# Mutating a helical minibinder against Csm2

The starting design was an 87-residue minibinder that laid its first two helices against a mostly helical patch of the CRISPR system Cms protein Csm2, from Candidatus Bipolaricaulota. Binding was never measured, and every structure and outcome here came from computational prediction.

Target sequence: MQRYGQRGQRQTPSLVSDQEIEQIIAGDANKLVEVAERLGQDFAKDGQGVKKLSTSQIRNVFGEVKRLQMKGQFDQQAARELILLKPKLAYQAGRHDETKVPQLAEVLSNAIDRVGSDQRRFEHFVDFFEAILAYHRKHGGK

Starting binder: SRARERALMGRQLEIAGALLLRFKRARRALGDDSEEMERLEERLMALVDELNSMFKNPNTDYEDYSRKFEEFVAAFNDAMERLLAAQ

Predicted structure:
């Protein structure tokens, strides 16, 4: 099986492509804003048989990301800790499958894969995550 | 090493989350709201919650974690088999 829990876009079409995620993590600020607003707006609404995103299920992951950012340098240990957020995202996706949490978790997990140990890519990832949550709140989410 | 063990436990939790998602989506797609499937789903959720809790504990023993993960995989395989057989 290629991926557990996801295959071939059967029920929930992807709102963002892998190429768009790569552009964002590589530093394309215009793409970051465009995609973050698209995702934030969609996540603030019920749709496709699932409930809108409640950020309470992802807030712990966001807090960990902010803690890594506050360390000031994105060293090898910080990079390993970032990768270890992917299991936590997968857990949240499984636990909250009737919401848009799985969609957010997939986007963030794919973005994490593109950070590696590069500090600038980590900064772009943080900006992207923050922007998604900001646009979600702007469109009435909570 | 401990870092390697943490990476392996993380992979197991990632797999467990993905399999739980797969089961819940399959159940929804097939429309099986039976009491049996609800009980099986509740068991899968409890096992994944335990794996998550153990993962958060930096002192969790890898062999204990792997045994719990194997318990989850066995429960998942049984639940999926029963779900598909009921069709």
């Amino acid at each position: 099986m290629q991926r557990y829990g996801q295959r071939g876009q059967r029920q929930t079409p992807s709102l963002v492509s892998d190429q768009e995620i790569e552009q964002i993590i590589a530093g394309d600020a215009n793409k970051l804003v465009e995609v973050a607003e698209r995702l934030g707006q969609d996540f603030a609404k019920d749709g496709q048989g699932v409930k809108k995103l409640s950020t309470s299920q992802i807030r712990n992951v966001f807090g960990e990301v902010k803690r890594l950012q506050m360390k000031g340098q994105f060293d090898q240990q910080a990079a390993r800790e970032l990768i270890l957020l992917k299991p936590k995202l997968a857990y949240q996706a499984g636990r909250h499958d009737e919401t848009k949490v799985p969609q957010l978790a997939e986007v963030l997990s794919n973005a994490i894969d593109r950070v590696g140990s590069d500090q600038r890519r980590f900064e772009h990832f943080v900006d992207f995550f923050e922007a998604i949550l900001a646009y979600h709140r702007k469109h009435g989410g909570k | 090493s401990r870092a390697r063990e943490r990476a392996l436990m993380g992979r197991q939790l990632e797999i467990a989350g993905a399999l739980l998602l797969r089961f819940k989506r399959a159940r929804r797609a097939l429309g099986d709201d039976s009491e049996e499937m609800e009980r099986l789903e509740e068991r899968l959720m409890a096992l994944v919650d335990e794996l998550n809790s153990m993962f958060k504990n930096p002192n969790t023993d890898y062999e204990d974690y792997s045994r719990k993960f194997e318990e989850f995989v066995a429960a998942f395989n049984d639940a999926m088999e029963r779900l598909l057989a009921a069709q």

On binder helix 1, L13, E14, L20 and L21 covered the target surface formed by P87, A90, A93, G94 and P102, while binder K24 and R28 made salt bridges to D97 in a target loop. On helix 2, M45, V48, D49 and N52 gathered around target Y91 and R95, and binder F55 rested on target L84, P87 and K88. Each variant was built on and compared with the baseline, meaning the best design so far.

## N52V

Binder N52, on helix 2, lay against target Y91 and was changed to valine. The predicted effect was strongly negative, and the binder could no longer be placed reliably. Valine branches close to the backbone, which may have suited both the helix and the approach to the tyrosine poorly.

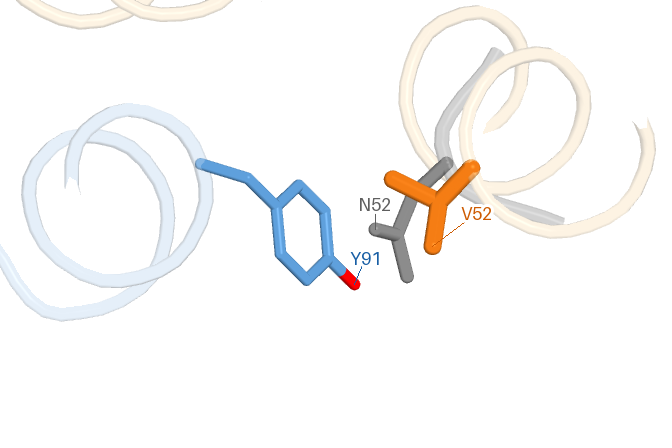
N52V beside target Y91, with the old side chain in gray, the new one in orange and the target in blue. Each close-up shows one of several predicted models, with close polar atoms joined by dashes; the description keeps to bonds found in a majority of the models.

## L21F

Phenylalanine replaced binder L21, which touched target A93, D97 and P102. This had a negative predicted effect. The ring kept the latter two contacts but lost A93, suggesting that a flat, rigid side chain fitted this spot less well than leucine.

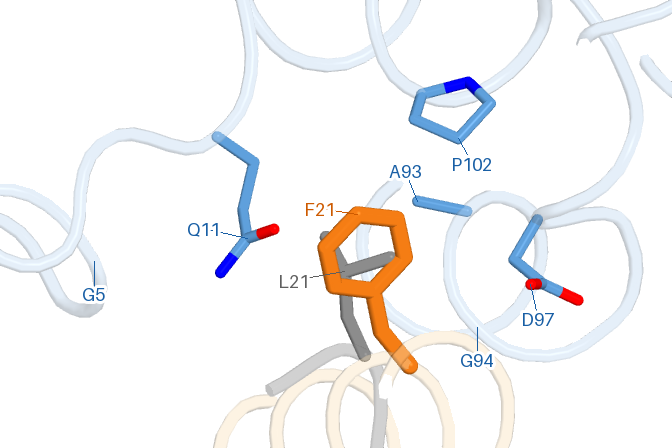
L21F with target A93, G94, D97 and P102.

## G17L

Binder G17, which only grazed target A90, Y91 and G94, became leucine. The predicted effect was negative. Leucine packed against all three, and binder L21 reached target G94. However, binder E14 came off target A90, binder L20 left target G94, and binder K24 lost its hydrogen bond to the target R95 backbone. Filling the gap probably displaced the neighbors.

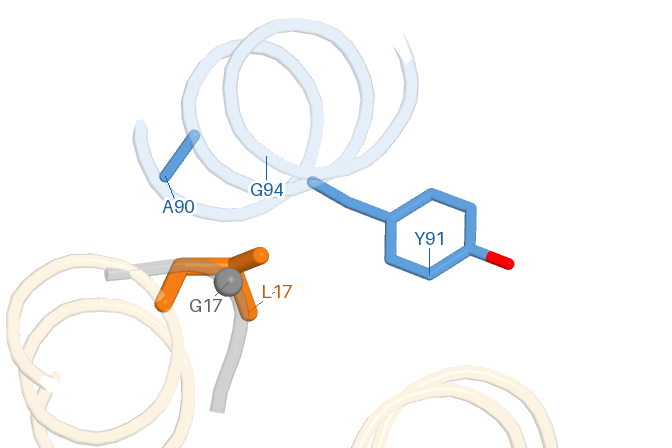
G17L facing target A90, Y91 and G94.

## E14I+R22W+D49P+N52D

Of these four binder residues, E14 touched target A90, R22 had no stable partner, D49 engaged target Y91 and R95, and N52 also met Y91. Together the mutations had a strongly negative predicted effect, leaving no dependable binding pose. Proline tends to disrupt helices and cannot supply aspartate's polar bonds, so D49P was a plausible cause, though its share could not be separated.

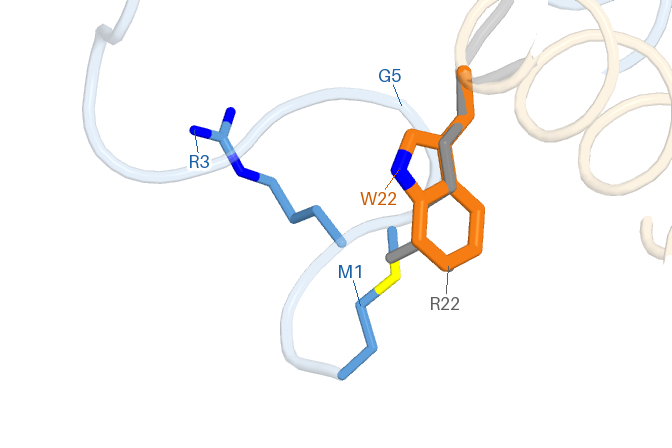
R22W near target M1, R3 and G5, with the variant overlaid on the earlier design's pose.

## R25E

This mutation reversed the charge of binder R25, which just brushed target P102. Its predicted effect was negative. Glutamate found no lasting contact, and the distant binder F55 lost target L84. An added acid may have been unwelcome near target D97 and E98, although no direct repulsion appeared.

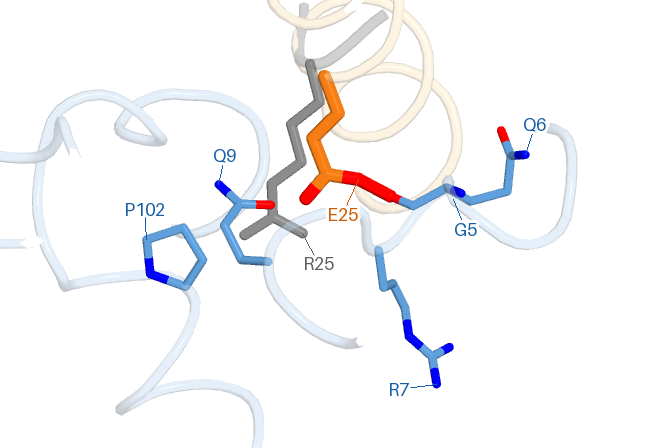
R25E with target G5, Q6, R7, Q9 and P102.

## A29E

Binder A29 had no regular contact with the target and was exchanged for glutamate. The predicted effect was roughly neutral, so the starting design remained the baseline. The new side chain also stayed clear of the target. Binder D49 and F55 lost packing against target Y91 and K88, respectively, at no evident overall cost.

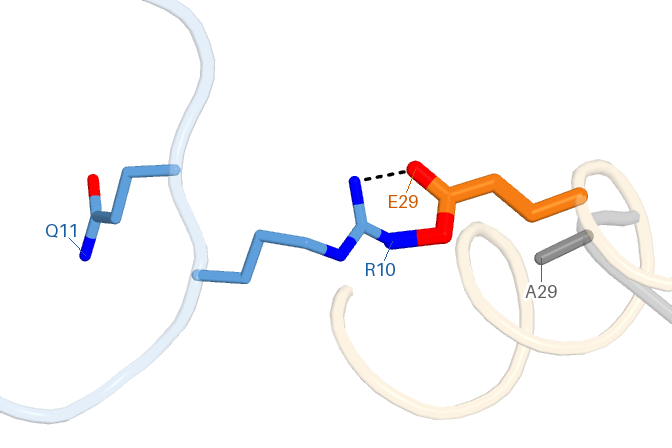
A29E with target R10 and Q11.

## R22Q

Glutamine took the place of binder R22, another residue without a stable target partner. The predicted effect came out negative. Glutamine made no persistent contact either, so the contacts did not explain this result.

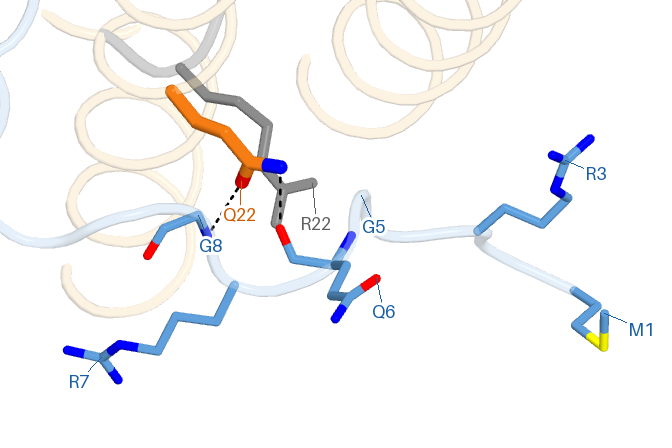
R22Q with target M1, R3, G5, Q6, R7 and G8.

## K24D

Binder K24, here changed to aspartate, formed a salt bridge with target D97 and hydrogen bonds to the backbone of target G94 and R95. A large negative effect was predicted, with no trustworthy placement of the binder. Aspartate is short and cannot donate those hydrogen bonds, and it probably turned attraction to the target's acid into repulsion.

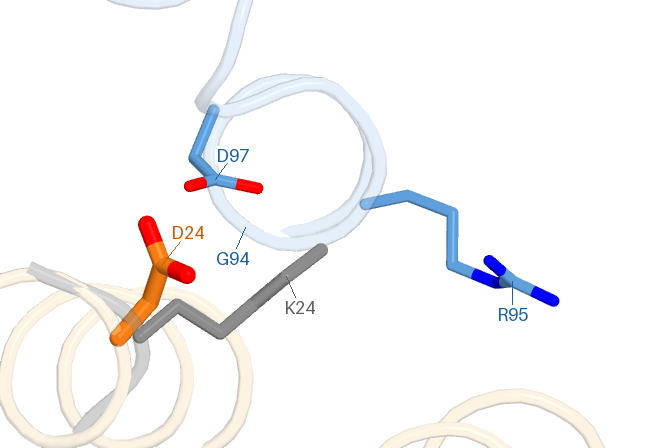
K24D with target G94, R95 and D97, the variant superimposed on the earlier design's pose.

## E14K

Binder E14 rested on target A90 and was switched to lysine. The predicted effect was sharply negative, and the binding arrangement became uncertain. Target K86 lay nearby, so a positive charge was probably a poor match for these surroundings.

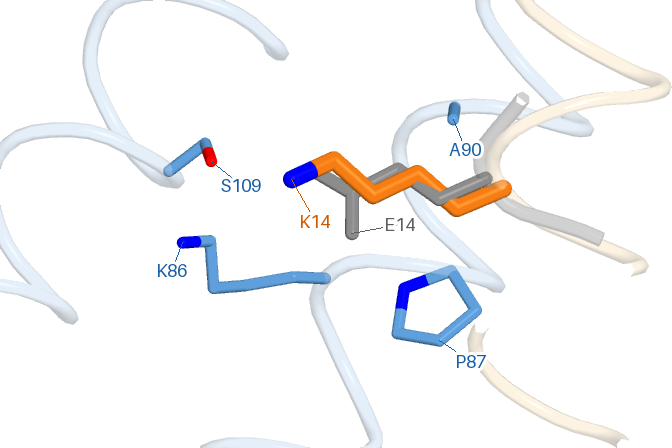
E14K among target K86, P87, A90 and S109.

## L8T+R25Q+A26L+N52F

Binder L8 and A26 stood clear of the target, binder R25 skimmed target P102, and binder N52 leaned on target Y91. Changing all four had a positive predicted effect, and this variant became the baseline. F52 packed against target K88 as well as Y91, while the other new residues made no sustained contact. An aromatic ring can lie against both a tyrosine and the hydrocarbon stem of a lysine. That offered a plausible explanation, but no variant isolated N52F, so the gain belonged to the set.

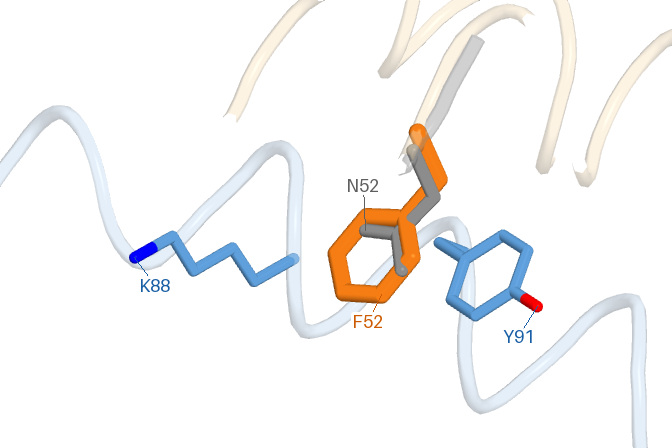
N52F with target K88 and Y91.

## E14R

In the new baseline, binder E14 touched target K86 and A90. Replacing it with arginine had a strongly negative predicted effect. Only the A90 contact survived. As with lysine at this position, repulsion from target K86 was the likely problem.

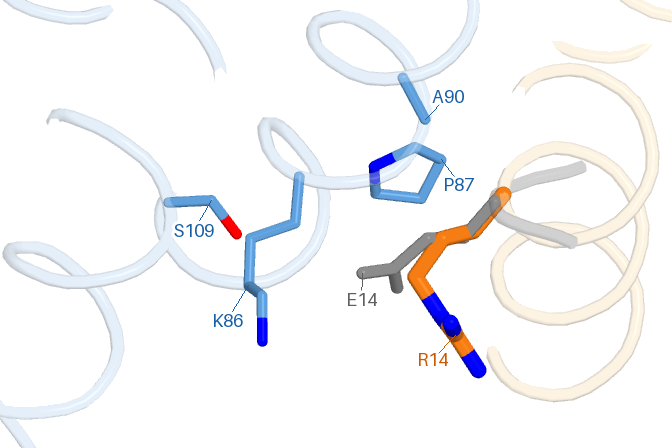
E14R among target K86, P87, A90 and S109.

## E14S

The same binder glutamate, lying against target K86 and A90, was shortened to serine. Here the predicted effect was negative. Serine scarcely reached target K86, P87 and A90; binder L13 picked up target Y91, and binder L21 lost target A93. The penalty was milder than for arginine, consistent with losing useful reach and charge without adding repulsion.

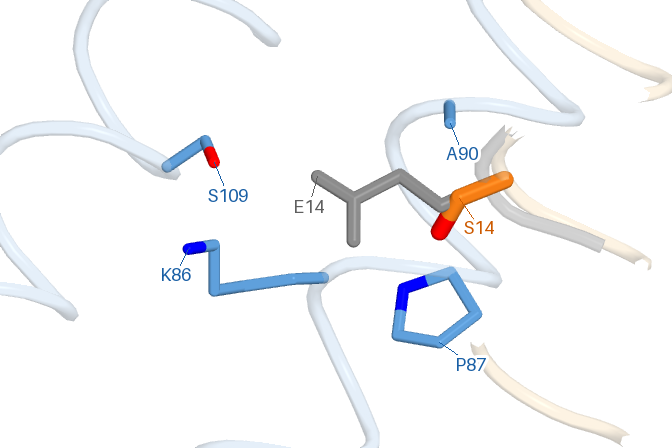
E14S with target K86, P87, A90 and S109.

## M45D

Aspartate replaced binder M45, which packed against target R95 from helix 2. The predicted effect was positive, and M45D was carried forward. D45 kept the packing and added a salt bridge, joining binder D49 at the same arginine, whose broad charged group can serve more than one acid. This apparently outweighed a cost at binder K24, which lost its hydrogen bond to the target R95 backbone and now sat near that residue's positive charge.

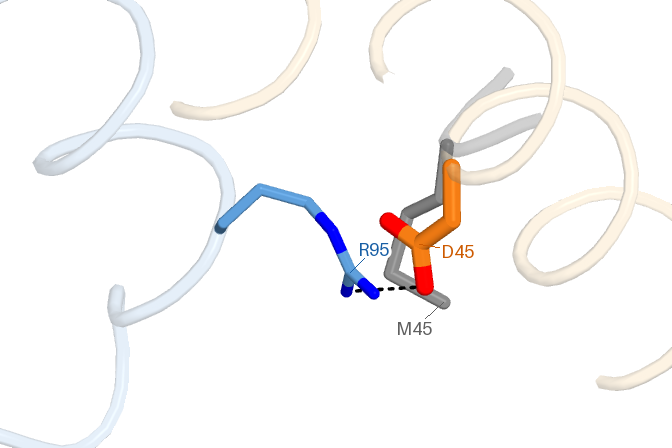
M45D beside target R95.

## A7M

Binder A7, early in helix 1, had no consistent target contact and became methionine. With a positive predicted effect, this mutation also joined the baseline. M7 packed against target R80 and L84. Its long, flexible side chain probably extended the interface onto nonpolar surface that alanine could not reach, and no existing contact was lost.

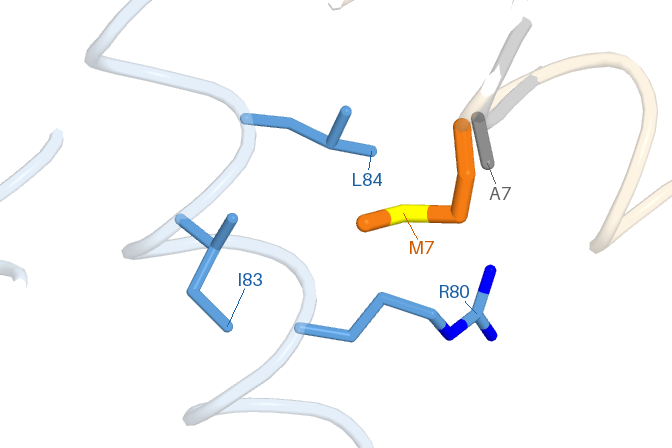
A7M with target R80, I83 and L84.

## L13V+L21M+L26I+D49T

Binder L13 touched target P87, and binder L21 met target A93, D97 and P102. Binder L26 had no partner, while binder D49 bonded to target Y91 and R95. The combined predicted effect was strongly negative, and no reliable complex emerged. Losing a salt bridge while putting three beta-branched residues into helices may have been too much, but no single mutation could be blamed.

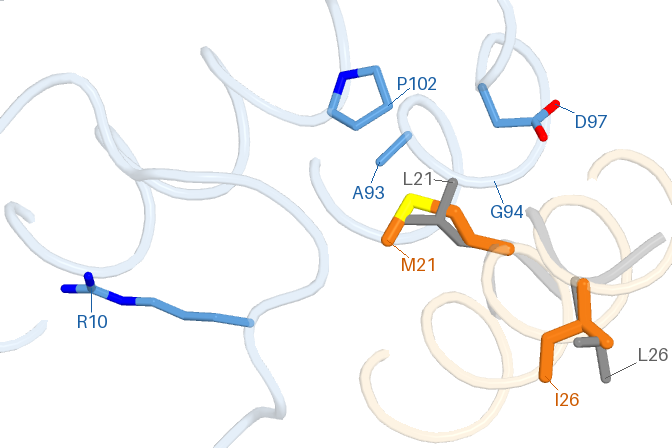
L21M and L26I with target R10, A93, G94, D97 and P102.

## A3K+L13Y+L20A+F55M

Binder A3 lay off the interface, binder L13 and L20 touched target P87 and G94, respectively, and binder F55 covered target L84, P87 and K88. The predicted effect of changing them together was large and negative.

The binder shifted. Its Y13 met target P87 and K88, its A20 met target Y91, and its M55 touched target L84 and made a backbone hydrogen bond to target R80. Binder L21 gained target Y91, G94 and R95, but binder M7 lost target L84, and binder E14 lost target K86 and A90. Resizing several packing residues at once seemed to favor a different, poorer fit.

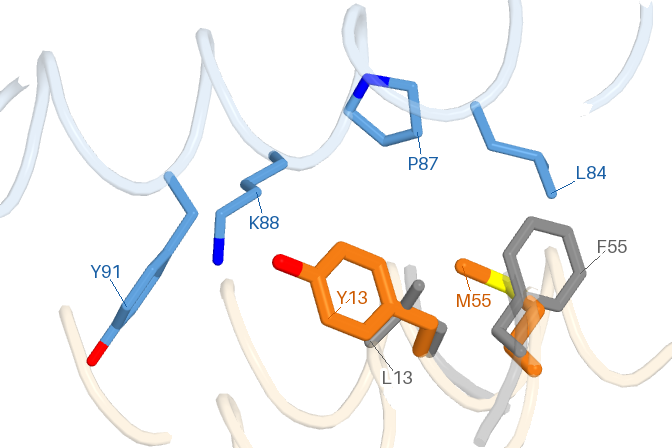
F55M and L13Y with target L84, P87, K88 and Y91, the old binder overlaid on the new pose.

## D49N

Binder D49 packed against target Y91 and R95, with a hydrogen bond to the first and a salt bridge to the second. Substituting asparagine gave a negative predicted effect. Only the hydrogen bond remained. Because the two side chains are nearly the same size, the charge was probably what mattered.

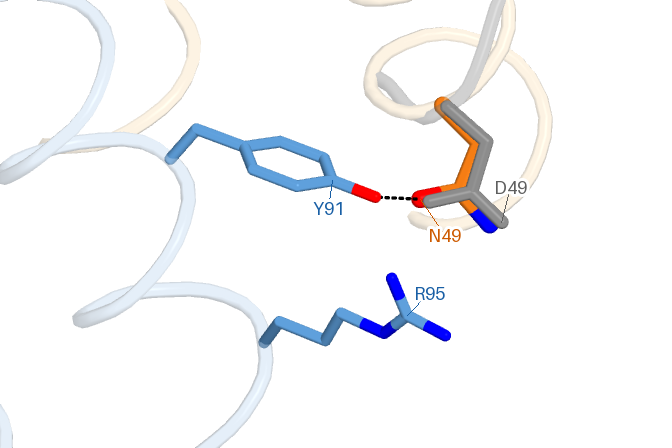
D49N with target Y91 and R95.

## F55K

Lysine replaced binder F55, whose ring spanned target L84, P87 and K88. The predicted effect was heavily negative. K55 made only glancing contact with target L84; binder D49 stopped packing against target Y91, although binder E14 gained target P87. Lysine likely failed to cover the nonpolar patch, and its charge may have been repelled by target K88.

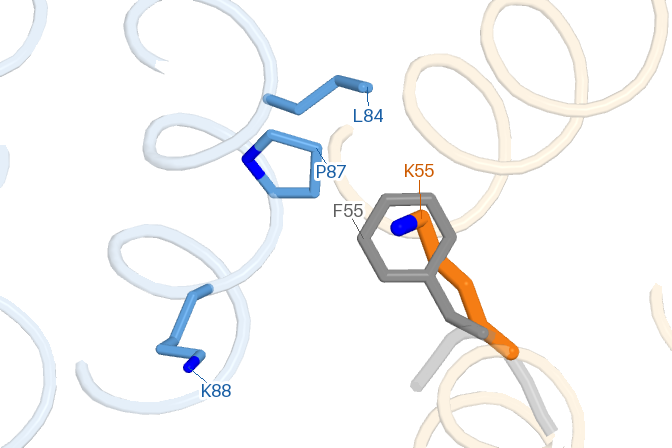
F55K with target L84, P87 and K88.

## L13A

Binder L13, which sat on target P87, was trimmed to alanine. The effect was predicted to be negative. Alanine hardly reached the proline, which binder E14 now touched, and binder D45 and D49 both lost packing against target R95. Leucine's bulk may have helped seat the whole binder.

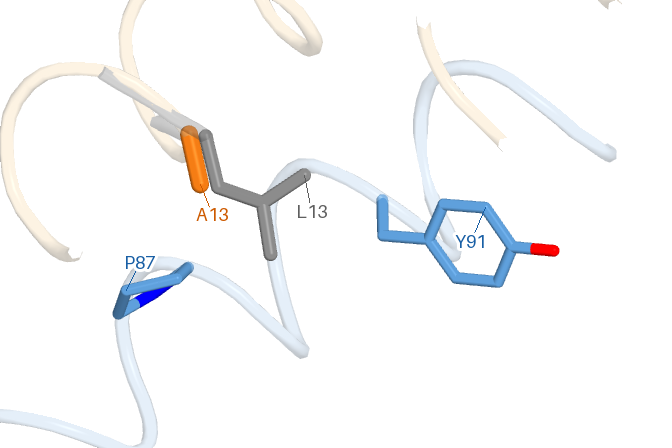
L13A with target P87 and Y91.

## The resulting design

The best design carried A7M+L8T+R25Q+A26L+M45D+N52F, and the predicted effect relative to the start was strongly positive. Its interface was modelled with confidence.

Final binder: SRARERMTMGRQLEIAGALLLRFKQLRRALGDDSEEMERLEERLDALVDELFSMFKNPNTDYEDYSRKFEEFVAAFNDAMERLLAAQ

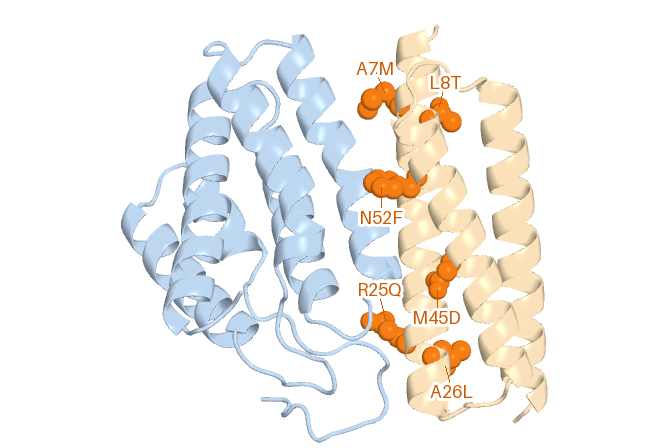
The whole final complex, with the target in pale blue, the binder in pale orange and the side chains that differ from the start as orange spheres.

## What this target wants from a binder

The predictions favored charges matched to each part of the site. On the binder, that meant glutamate at 14 near target K86, aspartates at 45 and 49 around target R95, and lysine at 24 facing target D97 and the G94 backbone. Binder R28 also paired with target D97, but was never varied.

They also favored nonpolar binder side chains of the right shape: methionine at 7 to reach target R80 and L84, leucine at 13 on target P87, leucine at 21 by target A93 and P102, and phenylalanine at 55 across target L84, P87 and K88. Binder F52 fitted against target K88 and Y91, with support only from a combined variant. Binder L20 and V48 completed the packing but were not tested individually.

The clearest things to avoid in the binder, by these predictions, were a positive charge at 14 or 55, an acid at 24 and valine at 52. Smaller penalties came from added bulk at 17 or 21, shortening 13 or 14, neutralizing 22 or 49, and an acid at 25. Extra contacts tended to help when they left the established packing in place.